# Tuning a minibinder against a DUF222 domain-containing protein

The target was a DUF222 domain-containing protein from Corynebacterium.

Target sequence: MDNSVWATVGWTCPGILDETRTLAAVDHLVTYFADRSGHTGPRFTGSLFTALGGGGDRPETAHAFTSEDLVAVSTLSVDIAAEHALQLLGVVDNPAGESATAISRGSAGVRSSRDVPIDPVEVSRLLAQLPTDVGLVDATDGDLTTTDRLWREIRRKGLGPTRVSKLLSRKRPRLCPVIDRDVRNHLGHGKSRTDFFASLRTVLRDEATGLPAQLHQIRDLAVEESRRATWPAQTPVGDGLVANPAAQERIGRLSDLRVFDIVVWMAEQEARRGRR

Starting binder: MDFDDYFFSGDEDRLRELKRGADREELRRLYRLYREAKTSPNPREVYERYKGTLSEAFRRFLDRRFR

Predicted structure:
């Protein structure tokens, strides 16, 4: 019998997630939440993605995108174009010289075109069907079907898979993973026709791999150690890292999916530095 | 040589067993050792300072790594 669930979904197990490497994974997570020495801000802006504005899945905002959600997405180094932002926010606005025609491209009634505006009412209806308290490991096929419908409602020309995944992950951080190019490449997902959500759910459900327990352990240890972390002075570029007073709270709020993507992403960044 | 390869390689099955058996406090102490040693010009000296805080099983394993 196949002993690697990663291979069954066309992926390679990230080396950083080997059990012998747990402490290195913890160190990646601790480092991701560090501040820049000499600056008033995070070394990695994505460390604010989950917690910014109290989170995207709060009861008050769980069923509609907010401006804070859009800012949170920008902390992961992508921006939502104004046209799409206005559609997601459910506002029709004529800022400084923009015509209503540029905003109001065809409705959802033109089923074959990505030029159809995003329908914020349909987005809200679909979000209302997605639980905020269910992790991907426990997600039903119905949850994935609803997620796919939401994905298709948001996906547009100029609003591609990476941006859509970040929008969904902001609103449902336990259910929807951030699907970053570097993470996909590290897994070997690039050319695969494998559905990422279903593939990751399959891996998370594998009892022999025990990935959820591993992610919990990484997060919990990082929470405990993040306040006291120190780093050596950086060489001539002047980059230093210092502990962030809020790191314990911010790490503690991470979903398993966010821990996964941060750790894998950080491992890919380290690998790139070694190749230079 | 990458420090992580130095610290984590060799007898990997034994290392997995030790980590699976360690409680939370022992993992914290091992993490602190790992992190301090990784950033030190003298990792052996770091290990000697931490050695007394680790279980005998980990000490026997790590003695070989820092020989």

Every structure and binding verdict here came from computation, not experiment.

## The binder's helices 3 and 1

Round 1 tried Y31N and R35N, and the outcome was a large loss of predicted binding. On helix 3, Y31 had rested against the target's L23, V26 and E225 and hydrogen-bonded to its D27, while R35 had formed a salt bridge with that same aspartate. The variant could not be placed reliably. Two short asparagines probably lacked the reach, nonpolar surface and charge to take over.

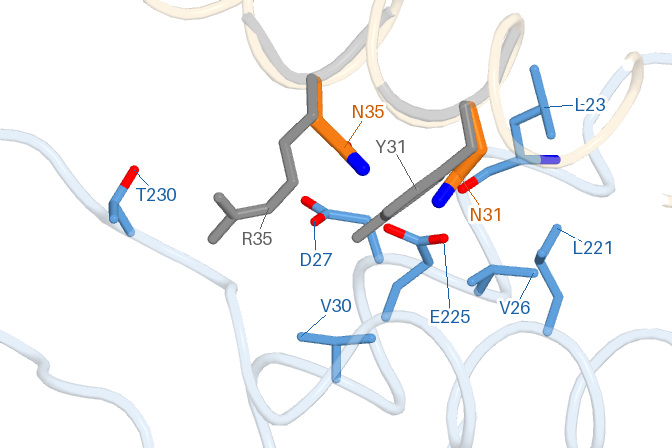
Y31N and R35N overlaid on the earlier pose near target L23, V26 and D27, with old side chains gray, new ones orange and target residues blue. These views use one predicted model apiece and draw its polar contacts as dashes; the text follows the consensus of the predictions, so the two can differ.

In round 2, Y31R with R35Y sharply lowered predicted affinity. The pair still offered a ring and a positive charge, but no dependable binding mode emerged. This suggested that placement mattered, since arginine is a poor substitute for a ring beside the target's nonpolar L23 and V26.

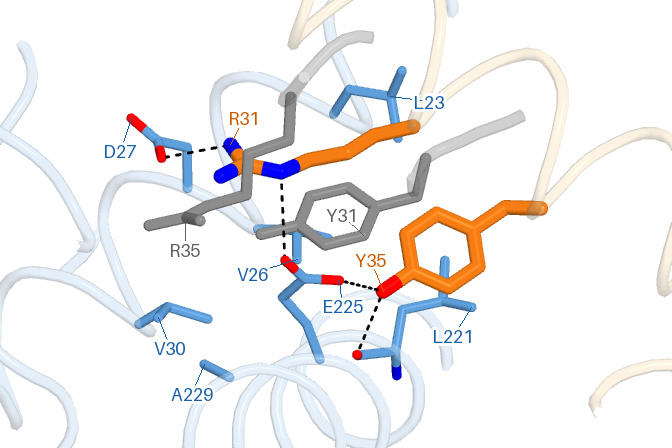
Y31R and R35Y near target L23, V26, D27 and E225.

Swapping in F7D in round 3 left a much weaker predicted binder, with no convincing placement. F7, on helix 1, had made no consistent target contact, so contacts did not explain the loss. The ring may have supported the binder's own fold.

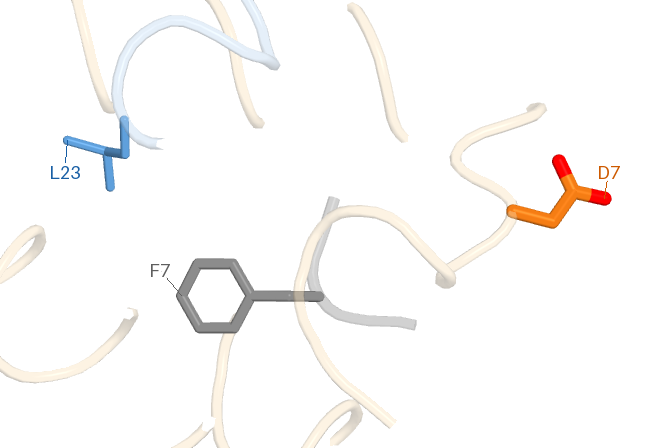
F7D overlaid on the earlier pose beside target L23.

With Y31M and R32N in round 4, the target was predicted to be engaged far worse than by the incumbent, still the starting design. Methionine could not reproduce Y31's hydrogen bond to target D27, nor asparagine R32's salt bridge to target E225. The complex became uncertain, and either change could have been responsible.

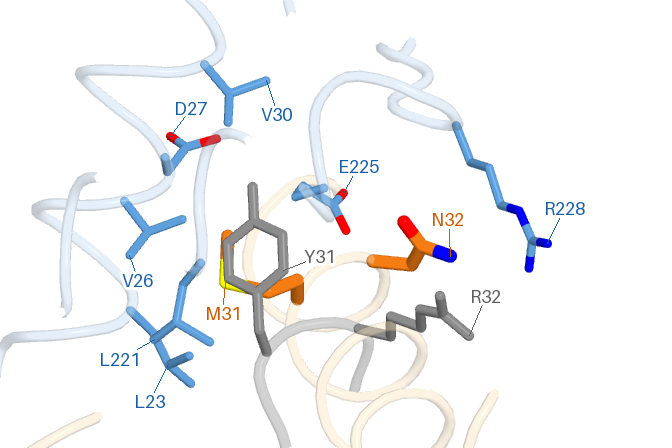
Y31M and R32N near target D27, E225 and R228.

## Around the target's D18–R21 loop

Round 5's changes, D4P and L15V, read as a large loss in predicted affinity. D4 had sat near the like-charged target E270, and L15, on helix 2, against target T20. No trustworthy arrangement remained. Proline may have disturbed helix 1, or the shorter valine may have fallen short of the threonine.

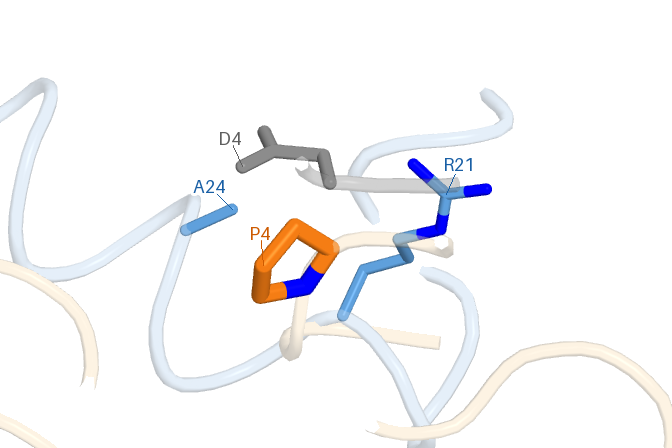
D4P overlaid on the earlier pose near target R21 and A24.

With L18I and K19I in round 6, predicted binding rose greatly. Position 18 on helix 2 had no lasting target contact before or after. K19 had touched target L23 and hydrogen-bonded to the backbone of target T20, whereas I19 simply leaned on that threonine. R35 also lost its hydrogen bond to the backbone of target T230.

These contacts did not account for so large a gain. A compact nonpolar side chain may have suited the site better than a flexible lysine, but neither change was tested alone. Both were carried forward in the new incumbent.

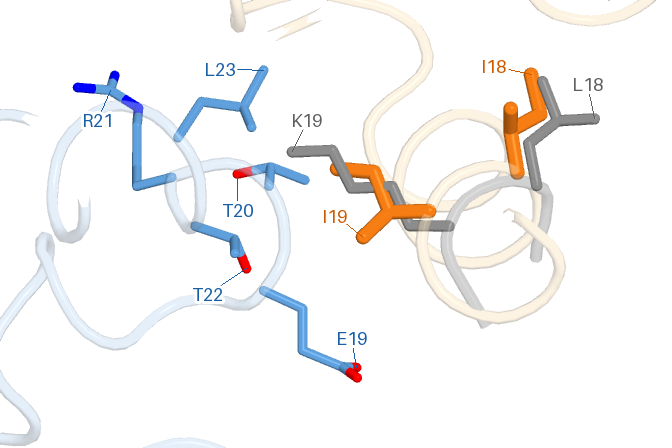
L18I and K19I near target E19 through L23.

Round 7 tried E12F and R16N, and the outcome was a steep loss of modelled binding, with no settled complex. In the incumbent, both residues had touched target T20, and R16 had formed a salt bridge with target D18. Removing a positive charge beside this acidic loop was a plausible cause, though the bulky phenylalanine could have contributed.

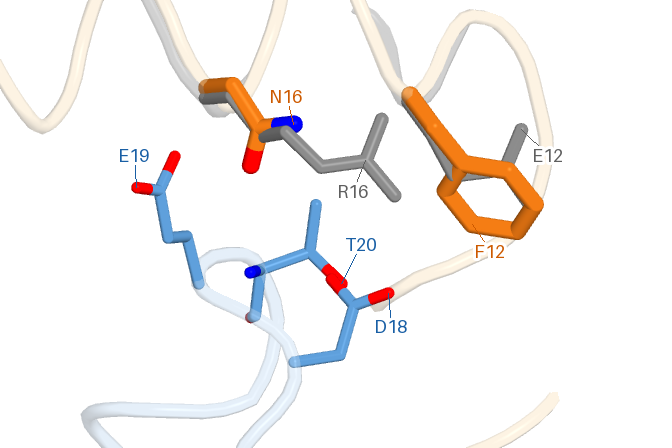
E12F and R16N near target D18, E19 and T20.

In round 8, D13E kept predicted affinity about unchanged. This helix 2 position retained its charge and had no regular target contact with either side chain. The incumbent stayed.

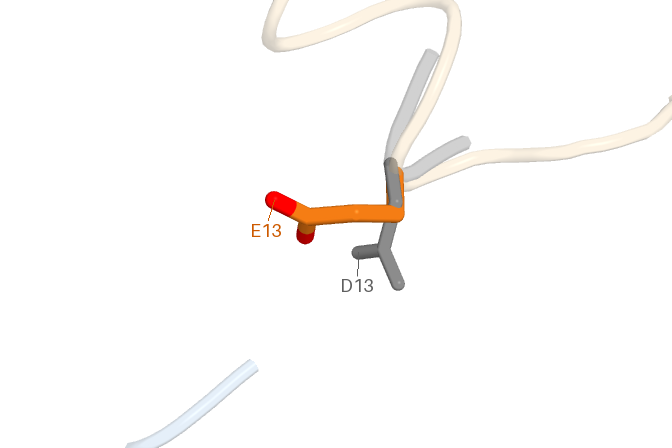
D13E, with no target residue close enough to draw.

Swapping in F8H and R24G in round 9 left a weaker predicted binder. F8 had covered the target's R21, L23 and A24. Histidine kept only the first and added a hydrogen bond to the backbone of target T20. On helix 3, glycine gave up R24's salt bridge to target E224.

Elsewhere, the binder's F7 and R28 gained packing, but its D5 and R28 lost salt bridges to target R21 and E224, respectively. The new contacts apparently did not repay the lost ones.

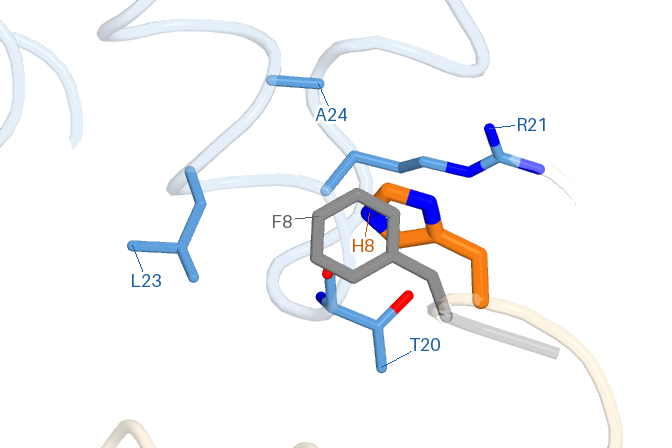
F8H near target T20, R21, L23 and A24.

With F8Y and R16G in round 10, modelled engagement was far worse than the incumbent's. Y8 hydrogen-bonded to the backbone of target A24 but left target L23. G16 only grazed the loop, losing the salt bridge to target D18, and the binder's D5 again parted from target R21. Both replacements for F8 had thus traded nonpolar contact for a hydrogen bond, although each came with an arginine loss that might have explained the result.

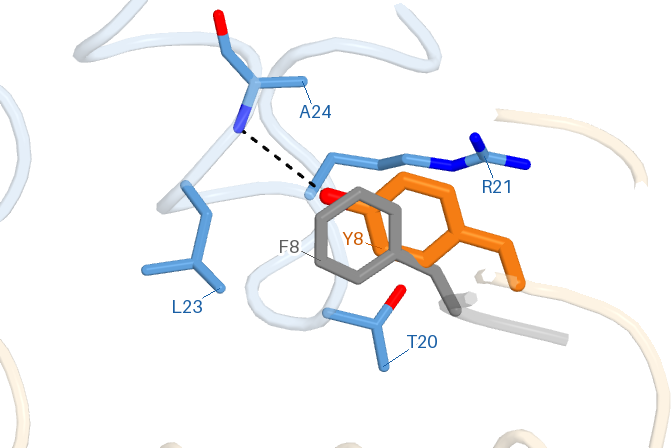
F8Y near target T20, R21, L23 and A24.

## Helix 3 and the binder's periphery

Round 11's change, R64E, read as no real difference in predicted affinity and was not kept. Neither side chain held a target contact from helix 5, which probably explained why even a charge reversal was tolerated.

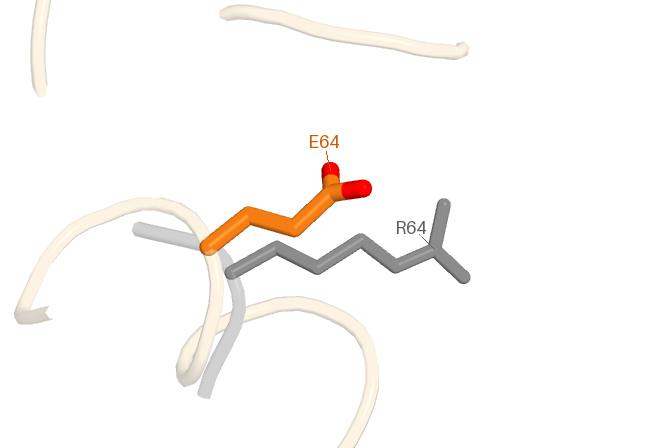
R64E, with no target residue close enough to draw.

With R24H and R32N in round 12, predicted binding fell. H24 touched target L221 but replaced the salt bridge to target E224 with a hydrogen bond. N32 scarcely reached target E225, which lost its salt bridges to both R32 and R28 of the binder. Long, charged side chains seemed to suit these glutamates better, even though R32 had sat near the target's positive R228.

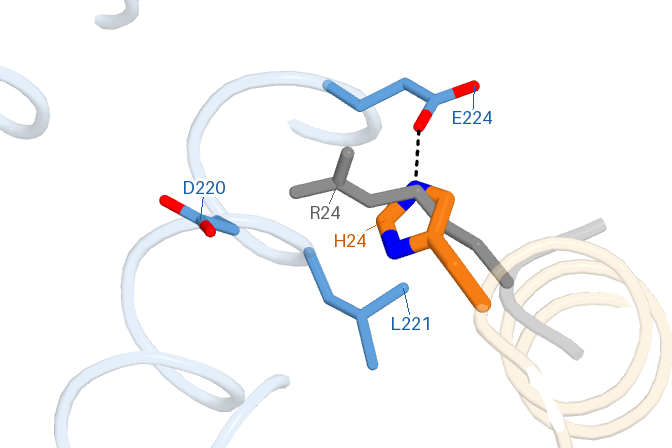
R24H near target D220, L221 and E224.

Round 13 tried L30A, and the outcome was a gain in predicted binding. L30 had pressed against target L23, which alanine only brushed. This lone change earned the credit, although reduced contact was not itself an explanation. Alanine may have relieved crowding or steadied helix 3. It joined L18I and K19I in the incumbent.

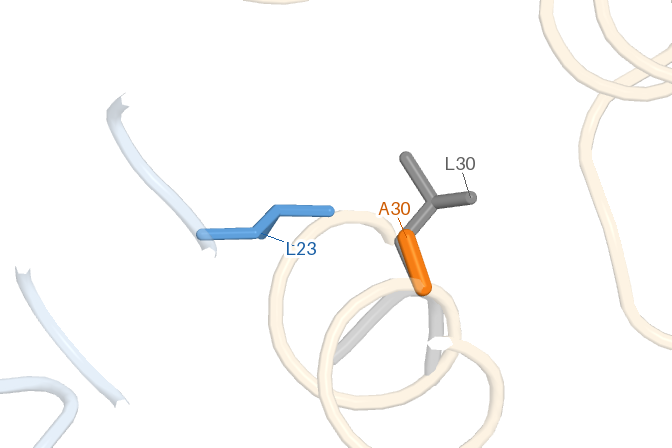
L30A beside target L23.

In round 14, R24E with R28E greatly lowered predicted affinity. Both arginines had paired with target E224, and R28 also with target E225. Neither new glutamate held a contact, the binder shifted, and its L27 came off target L221. Repulsion between acidic surfaces was the likely reason, consistent with the losses whenever R24 had been replaced.

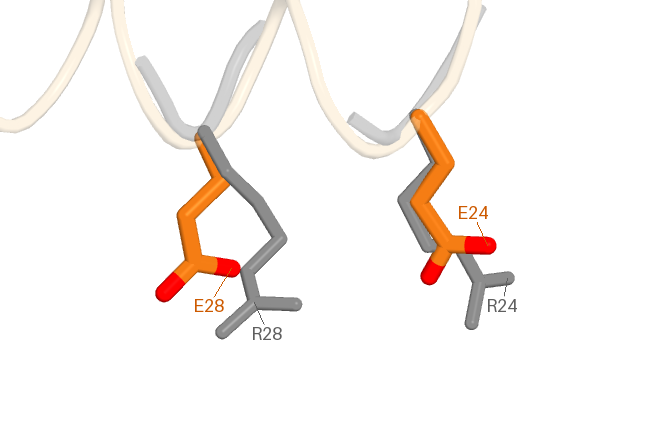
R24E and R28E, with the old binder overlaid on the new pose and no target residue close enough to draw.

Swapping in T39I in round 15 left an about equally good predicted binder. Isoleucine settled against target P232, which threonine had hardly reached. Extra packing at this edge apparently counted for little, and the incumbent kept T39.

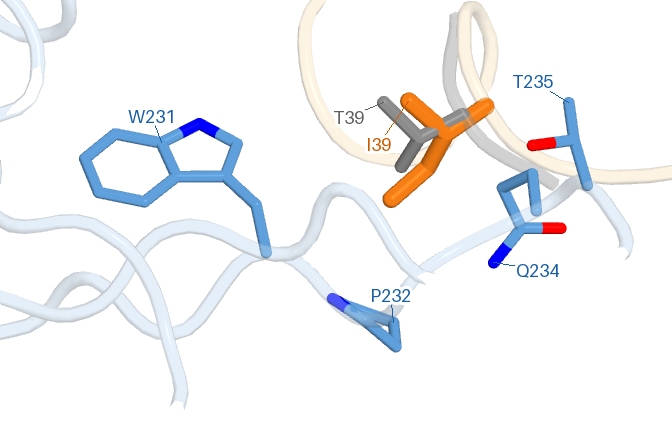
T39I near target W231, P232, Q234 and T235.

With E12S and Y31W in round 16, the target was predicted to be engaged far worse than by the incumbent. Serine removed a negative charge near target D18 and just skimmed target T20. Tryptophan kept the tyrosine's packing partners and added target L23 and V30, but lost the hydrogen bond to target D27. That bond may have mattered more than a larger ring, though E12S could have shared the blame.

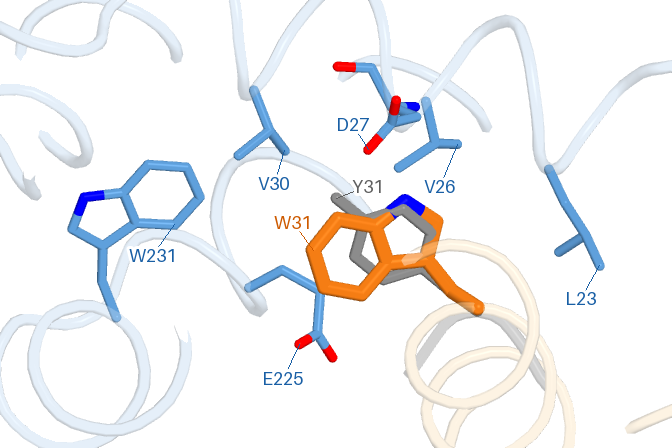
Y31W near target L23, V26, D27, V30 and E225.

Round 17's change, P41D, read as no real difference in predicted affinity and was not kept. This loop position made no persistent target contact either way. The binder's D2 came near the like-charged target E270, at no evident cost.

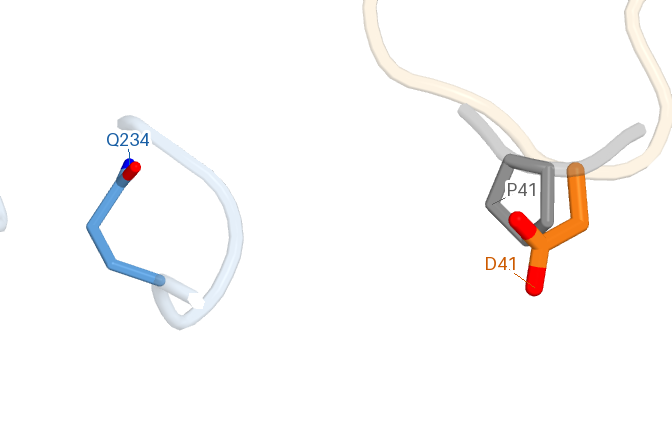
P41D near target Q234.

## The whole interface

The best design carried L18I, K19I and L30A. Its interface was modelled with confidence, and it was predicted to bind far better than the start.

Final binder: MDFDDYFFSGDEDRLREIIRGADREELRRAYRLYREAKTSPNPREVYERYKGTLSEAFRRFLDRRFR

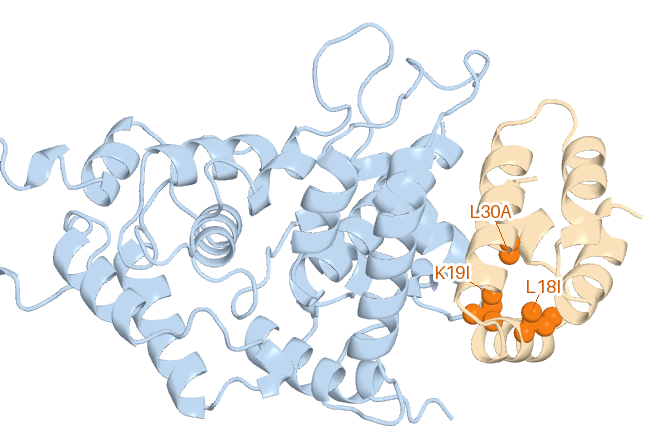
The final complex, with the target pale blue, the binder pale orange and the side chains from L18I, K19I and L30A as orange spheres.

The predictions favored a binder with an aromatic centre flanked by positive charge. Its F8 and Y34 covered the target's L23 and A24, while Y31 combined packing against target V26 with a hydrogen bond to target D27. On one flank, the binder's R16 and R20 paired with target D18 and E19, and its L15 met target T20. On the other, its R24, R28 and R32 paired with target E224 and E225, and its L27 met target Q217 and L221. Support for these roles came from modelled contacts and paired changes, so individual contributions remained uncertain.

The predictions also favored a small side chain at binder position 30, isoleucines together at 18 and 19, and phenylalanine over aspartate at 7. They disfavored designs that replaced F8 or Y31, stripped away the flanking arginines, or set acidic side chains opposite the target's E224 and E225.